# Nanobody edits against a bacterial universal stress protein

The target was a bacterial universal stress protein.

Target sequence: MENIKHCAVVVRRGQDIWEGTRTALGLAAHNYWAYLFVFDVEVAMNEALEENLEWLEEMECETYSNLQVNEQHGFKHIPLDKLARELKKMDLVIPFGNRTNGKEETDA

Starting nanobody, numbered sequentially along the chain: QLQLVESGGGLVQAGGSLRLSCTASGSTKLMGWFRQGPGKEREFVAVILWSKGSTYYVDSVKGRFTISRDNAKNTLYLQMNSLKSEDTAVYYCAARLRGSRLYSYWGKGTRVTVSS

This is the structural model for those sequences.
């Protein structure tokens, strides 16, 4: 790969956290710049998730959350407005648990 | 700079075993194996964290391949068991150094051909 893609995985529901971490790990293993964003959900730790997060750390993937409580699990805190700006810089954004029928109030 | 030299490739019958080696000229943080089959894109196979020995595999090789290392020899191994024709590929050793988010060093590859 000549140009390395910056790929963000975005998780919004607790039930999707494990699959999101696995997706980010697969991207990093395939030599992409992988980022994991978990927002508006507190991470419930278990052994399988802990294993994925340890590998993300070892592959130097950046993990972020807008909830400060998740810092105990290695997530860097990021305010919601800054998260939106970071996502605009990505080559690819893969959302999990995204609501497709929910209303989003936008200024655009 | 960092040099990676693979060896151990060859022709083997389906169901057989083969062990690949990769000698590194210096220290690494992560080392792994990638492969490129005929007419295919290069794909990830397995990686080992050099310091801890922790491993991560692509699903298609779990239970059949084992990645390992020998710290004293700066050598990475891939033990390939229960080989299938779809495992036919050029296998590349790759390494990441501390502070790098990408595999920046690659061997020239060693060819594995699995015959039926």
């Amino acid at each position: 790969m000549e140009n390395i893609k910056h790929c963000a995985v975005v998780v919004r529901r607790g039930q999707d956290i494990w699959e999101g971490t696995r997706t980010a790990l697969g991207l990093a293993a395939h030599n992409y710049w992988a980022y994991l964003f978990v927002f508006d959900v507190e991470v419930a730790m278990n052994e399988a998730l802990e294993e994925n997060l340890e590998w993300l750390e070892e592959m130097e993937c950046e993990t972020y959350s807008n909830l400060q409580v998740n810092e105990q699990h290695g997530f860097k805190h990021i305010p919601l407005d800054k998260l939106a700006r970071e996502l605009k810089k990505m080559d690819l954004v893969i959302p999990f648990g995204n609501r497709t029928n929910g209303k989003e109030e936008t200024d655009a | 700079q960092l040099q990676l030299v693979e060896s151990g490739g060859g022709l083997v019958q389906a169901g057989g075993s083969l062990r690949l080696s990769c000698t590194a000229s210096g220290s690494t943080k992560l080392m792994g194996w990638f492969r490129q089959g005929p007419g295919k894109e290069r794909e990830f196979v397995a990686v080992i964290l050099w310091s801890k020995g922790s491993t991560y595999y692509v699903d298609s090789v779990k239970g059949r391949f084992t990645i390992s290392r020998d710290n004293a020899k700066n050598t990475l191994y891939l033990q390939m068991n229960s080989l299938k024709s779809e495992d036919t590929a050029v296998y590349y050793c790759a390494a990441r150094l501390r502070g790098s988010r990408l595999y920046s060093y690659w061997g020239k590859g060693t060819r594995v051909t699995v015959s039926s």

All structures and binding effects were computed rather than measured, and they may be mistaken.

## 1. Y56V

The main point about Y56V was that it weakened the predicted interaction relative to the starting design, which served as the first template. Binder Y56 had rested against target L25, A29 and W55, all helical residues. With valine, the complex could not be modelled with confidence. A short, branched side chain probably could not span the hydrophobic patch that the ring had covered, and the edit was dropped.

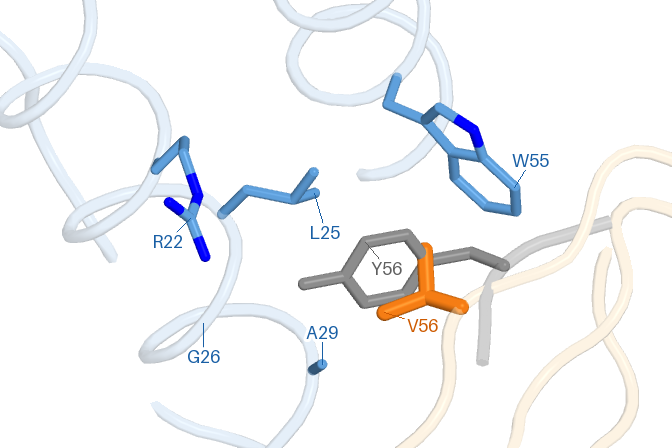
Y56V near target R22, L25, G26, A29 and W55, with the old side chain in gray, the new one in orange and target residues in blue. Throughout, dashed lines are the polar contacts of just the one model drawn; the description keeps to bonds found in a majority of the models.

## 2. G99R

Against the target, G99R was predicted to do about as well as the template. Binder residue 99 hydrogen-bonded to target E60 through its backbone both before and after, and the arginine formed no salt bridge. Binder F34 picked up a contact with target H30, but the template stayed as it was.

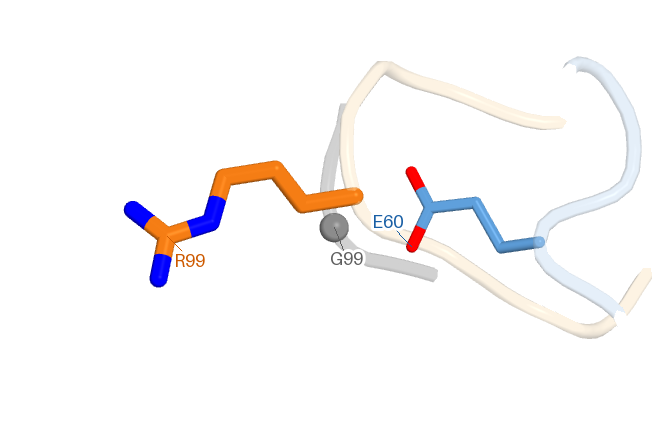
G99R beside target E60.

## 3. L30Y

Introducing L30Y gave a decline in predicted binding. Binder L30 had sat against target W55 and M59, a nonpolar pair well suited to leucine. The mutant had no reliable placement on the target, perhaps because the larger, more rigid ring did not fit there. Leucine was retained.

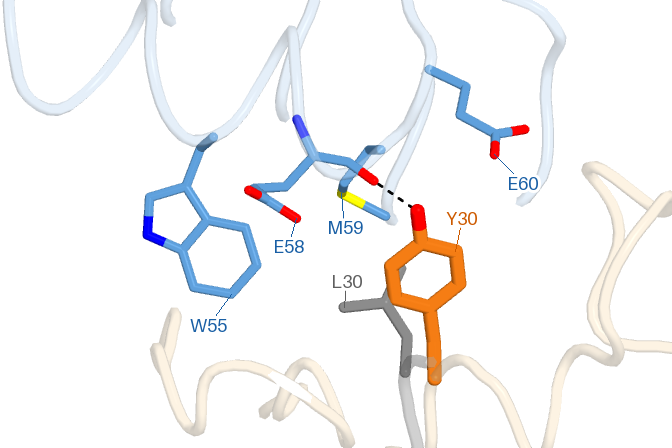
L30Y with target W55, E58, M59 and E60.

## 4. L49Y

When L49Y was introduced into the template, modelled binding declined. Binder L49 had leaned on target E58, whereas the tyrosine mutant gave no trustworthy bound arrangement. The space beside the target helix may have been too tight for an aromatic ring, and the edit was set aside.

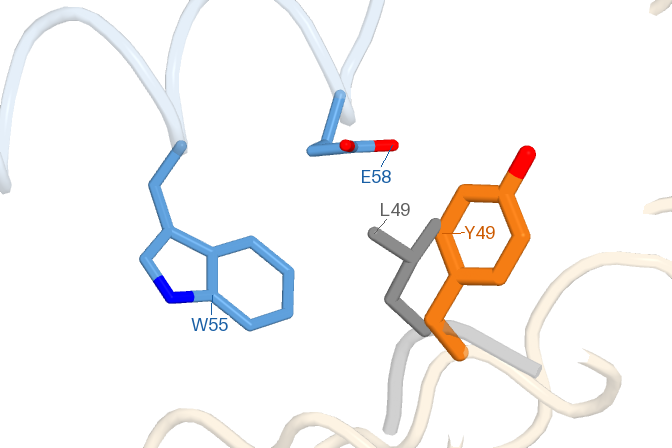
L49Y next to target W55 and E58.

## 5. R98K

For R98K, the predicted outcome was essentially unchanged affinity. Binder R98 had only grazed target E60 and the lysine made no lasting contact, so little seemed to depend on this side chain. Elsewhere, the backbone of binder F44 gained a hydrogen bond to target H30, while binder L30 lost touch with target M59. The edit was not kept.

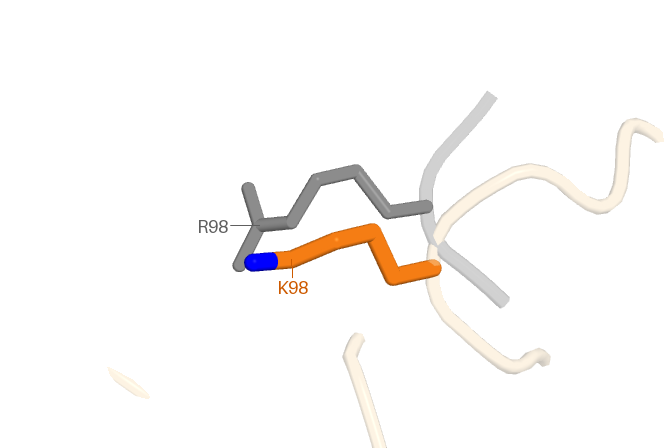
R98K, with no target residue near enough to show.

## 6. G99N

The finding for G99N was that it left the predicted strength of the interaction about the same. The binder's backbone hydrogen bond to target E60 gave way to a glancing contact. Binder L30 also came away from target M59, and binder R101 lost its hydrogen bond to the backbone of target A34. These losses apparently cost little, but with nothing gained, glycine stayed.

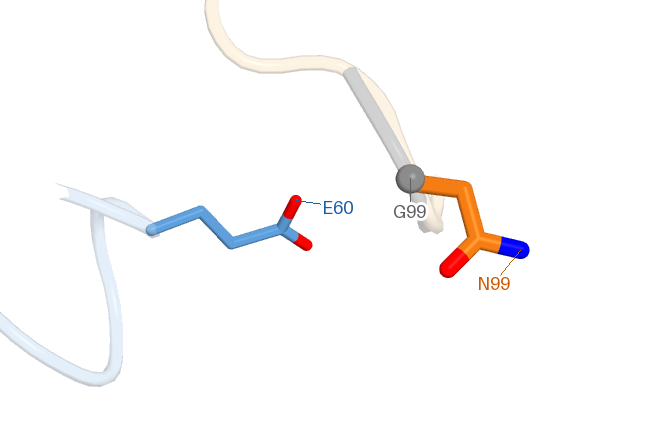
G99N beside target E60.

## 7. L49I

Against the target, L49I was a predicted improvement on the template. Leucine had touched only target E58, while isoleucine reached both E58 and W55. Binder F34 also gained contact with target H30, and binder L102 lost contact with target I4. Branching nearer the backbone probably brought nonpolar surface to the tryptophan without the bulk of tyrosine. This mutant became the template.

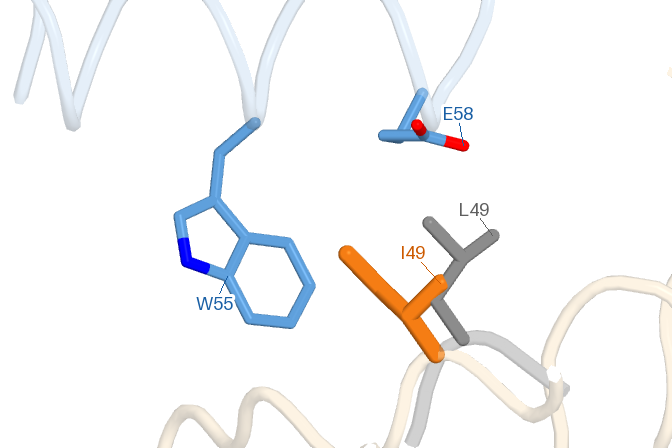
L49I next to target W55 and E58.

## 8. L102V

Introducing L102V produced no real shift in computed binding. Binder L102 had lain against target N31, Y32 and W33, and valine covered a similar patch of I4, N31 and W33. Neighbouring binder R101 lost its hydrogen bonds to the backbones of target A34 and E60, which suggested that they were dispensable. The template kept leucine.

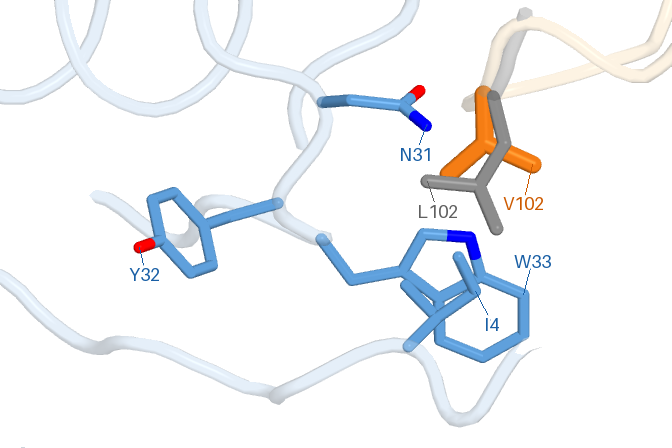
L102V among target I4, N31, Y32 and W33.

## 9. S100H

When S100H was added to the template, predicted binding held steady. Serine and histidine each merely brushed target E60, so the larger ring seemed to find no new partner. The edit was not carried forward.

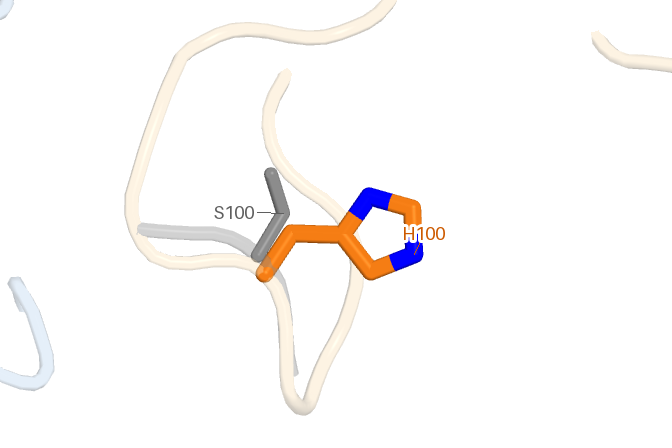
S100H, with no target residue close enough to appear.

## 10. R98N

The predicted outcome for R98N was no appreciable change in affinity. Asparagine, like arginine, made only marginal contact with target E60, and binder L102 regained its contact with target I4. Together with R98K, this suggested that position 98 needed neither length nor positive charge. The template was unchanged.

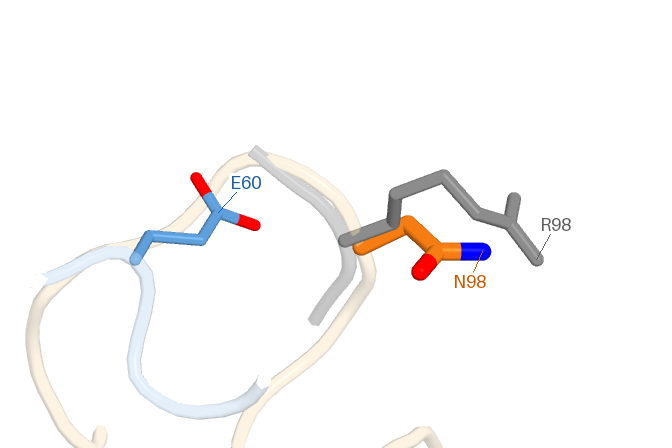
R98N near target E60.

## 11. R96G

The main point about R96G was that it strengthened the modelled interaction. Binder R96 had hydrogen-bonded to the backbone of target M59, and glycine made no stable contact in its place. However, binder Y103 now settled against target A29 and hydrogen-bonded to its backbone, while binder R101 lost its bond to the backbone of target A34.

Removing the long side chain may have given the binder loop the room or flexibility to seat Y103 better. The template now carried L49I/R96G.

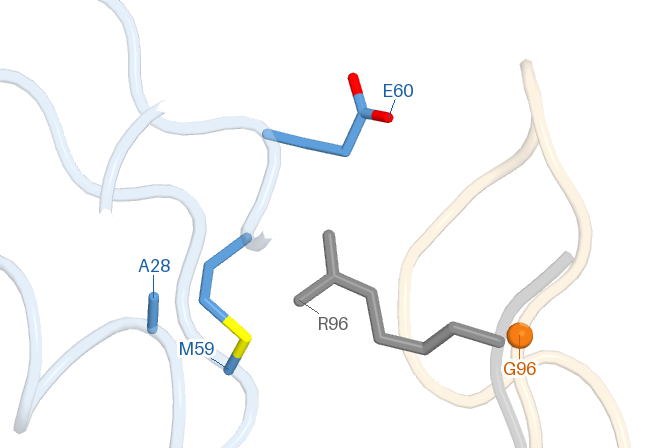
R96G with target A28, M59 and E60.

## 12. S100E

Against the target, S100E was computed to improve on the template. Glutamate, like serine, scarcely reached target E60, and binder V47 lost its contact with target W55. The contacts did not explain the gain, particularly as the edit put one acidic residue near another. L49I/R96G/S100E became the template.

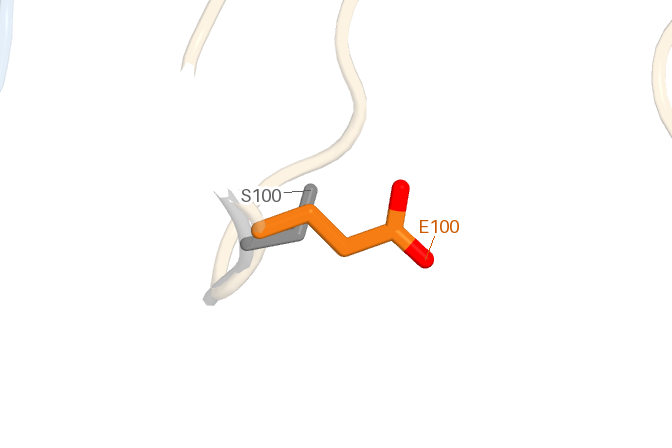
S100E, with no target residue within drawing range.

## 13. Y103F

Introducing Y103F brought a large decline in predicted binding. Binder Y103 had nestled against target A29 and N31 and hydrogen-bonded to the A29 backbone. The mutant could not be placed on the target with any certainty. Because phenylalanine lacks only the hydroxyl, that group probably anchored the loop through the hydrogen bond. Tyrosine was retained.

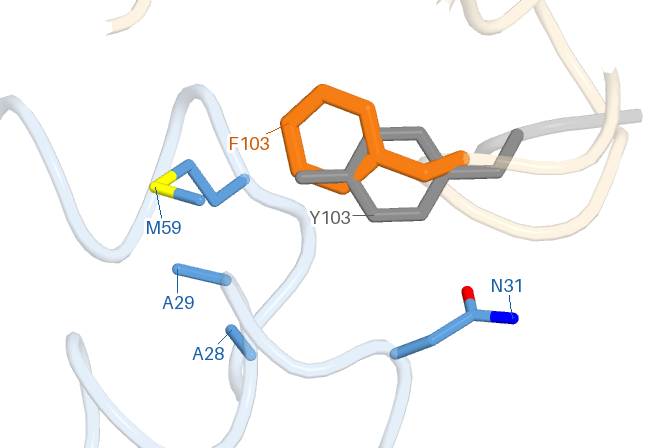
Y103F among target A28, A29, N31 and M59.

## 14. R101I

When R101I was introduced into the template, expected binding fell sharply. Binder R101 had stretched across target I4 and W33, whereas isoleucine reached only W33. A restored contact between binder V47 and target W55 did not compensate. Arginine's reach, and possibly the attraction of its charged group to the tryptophan ring, appeared to matter, and the edit was rejected.

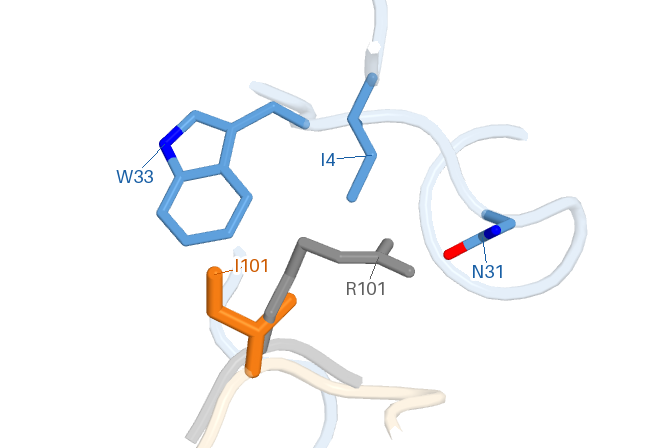
R101I with target I4, N31 and W33.

## 15. E100K

For E100K, the predicted outcome was a loss of affinity. Both side chains only skimmed target E60, so the contacts again offered no explanation. Glutamate had outperformed both serine and lysine, which might reflect a broader effect of charge or loop shape. Glutamate stayed in the template.

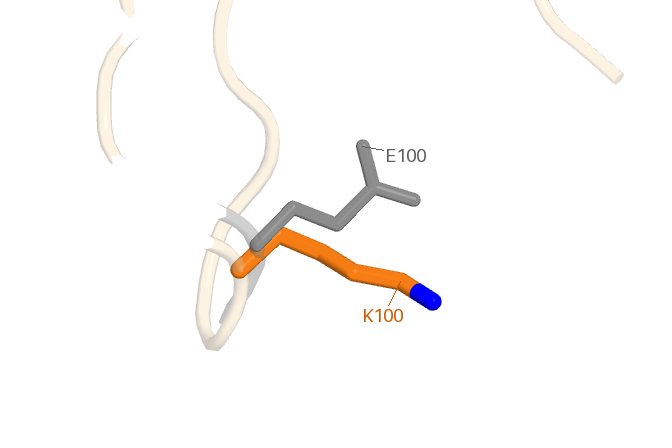
E100K, with no target residue near enough to draw.

## 16. L102Q

The finding for L102Q was that it left predicted binding about where it was. In this template, binder L102 lay against target M59 and E60. Glutamine instead hydrogen-bonded to the backbones of target A28 and Y32, and binder V47 regained contact with target W55. The new contacts seemed roughly to offset the lost packing, and the edit was not adopted.

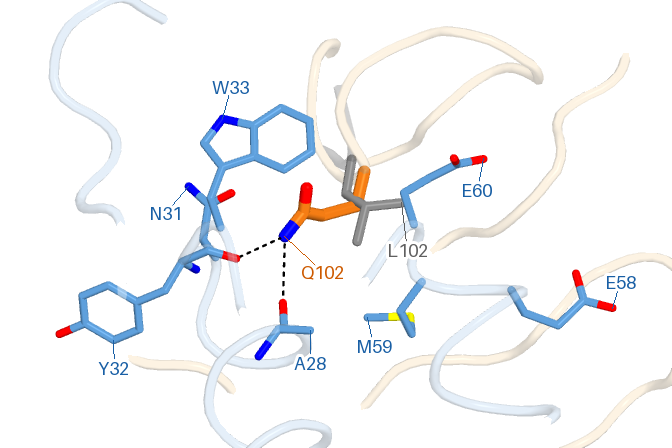
L102Q among target A28, N31, Y32, W33, E58, M59 and E60.

## Final design

The best design was L49I/R96G/S100E. It was predicted to bind far better than the starting nanobody, although confidence in its modelled interface was only moderate.

Final sequence: QLQLVESGGGLVQAGGSLRLSCTASGSTKLMGWFRQGPGKEREFVAVIIWSKGSTYYVDSVKGRFTISRDNAKNTLYLQMNSLKSEDTAVYYCAAGLRGERLYSYWGKGTRVTVSS

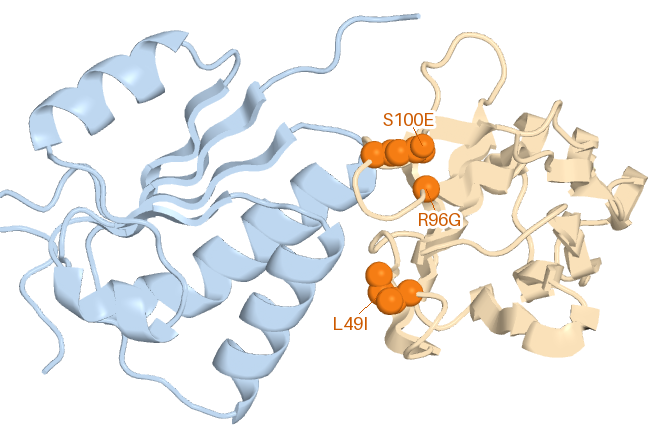
The whole final complex, with the target in pale blue, the binder in pale orange and the side chains that differ from the start as orange spheres.

## What the target wanted from a binder

The predictions favored closely fitted hydrophobic side chains against the target's helices. Binder position 56 did better with tyrosine, which spanned target L25, G26, A29 and W55, than with valine. Binder position 49 did best with isoleucine against target W55 and E58, and position 30 preferred leucine to tyrosine. Binder K29 and K52 kept salt bridges to target E60 and E58, respectively, although neither lysine was tested.

In the binder's long loop, the predictions depended most on Y103, with its hydrogen bond to the backbone of target A29, and on R101, lying across target I4 and W33. They also favored glycine at binder position 96 and, for unclear reasons, glutamate at 100. Binder positions 98, 99 and 102 tolerated the substitutions tried without gaining from them.

On the binder, the predictions argued against tyrosine at 30 or 49, a small side chain such as valine at 56, and lysine at 100. Above all, they disfavored removing the Y103 hydroxyl or replacing R101 with a shorter, nonpolar residue.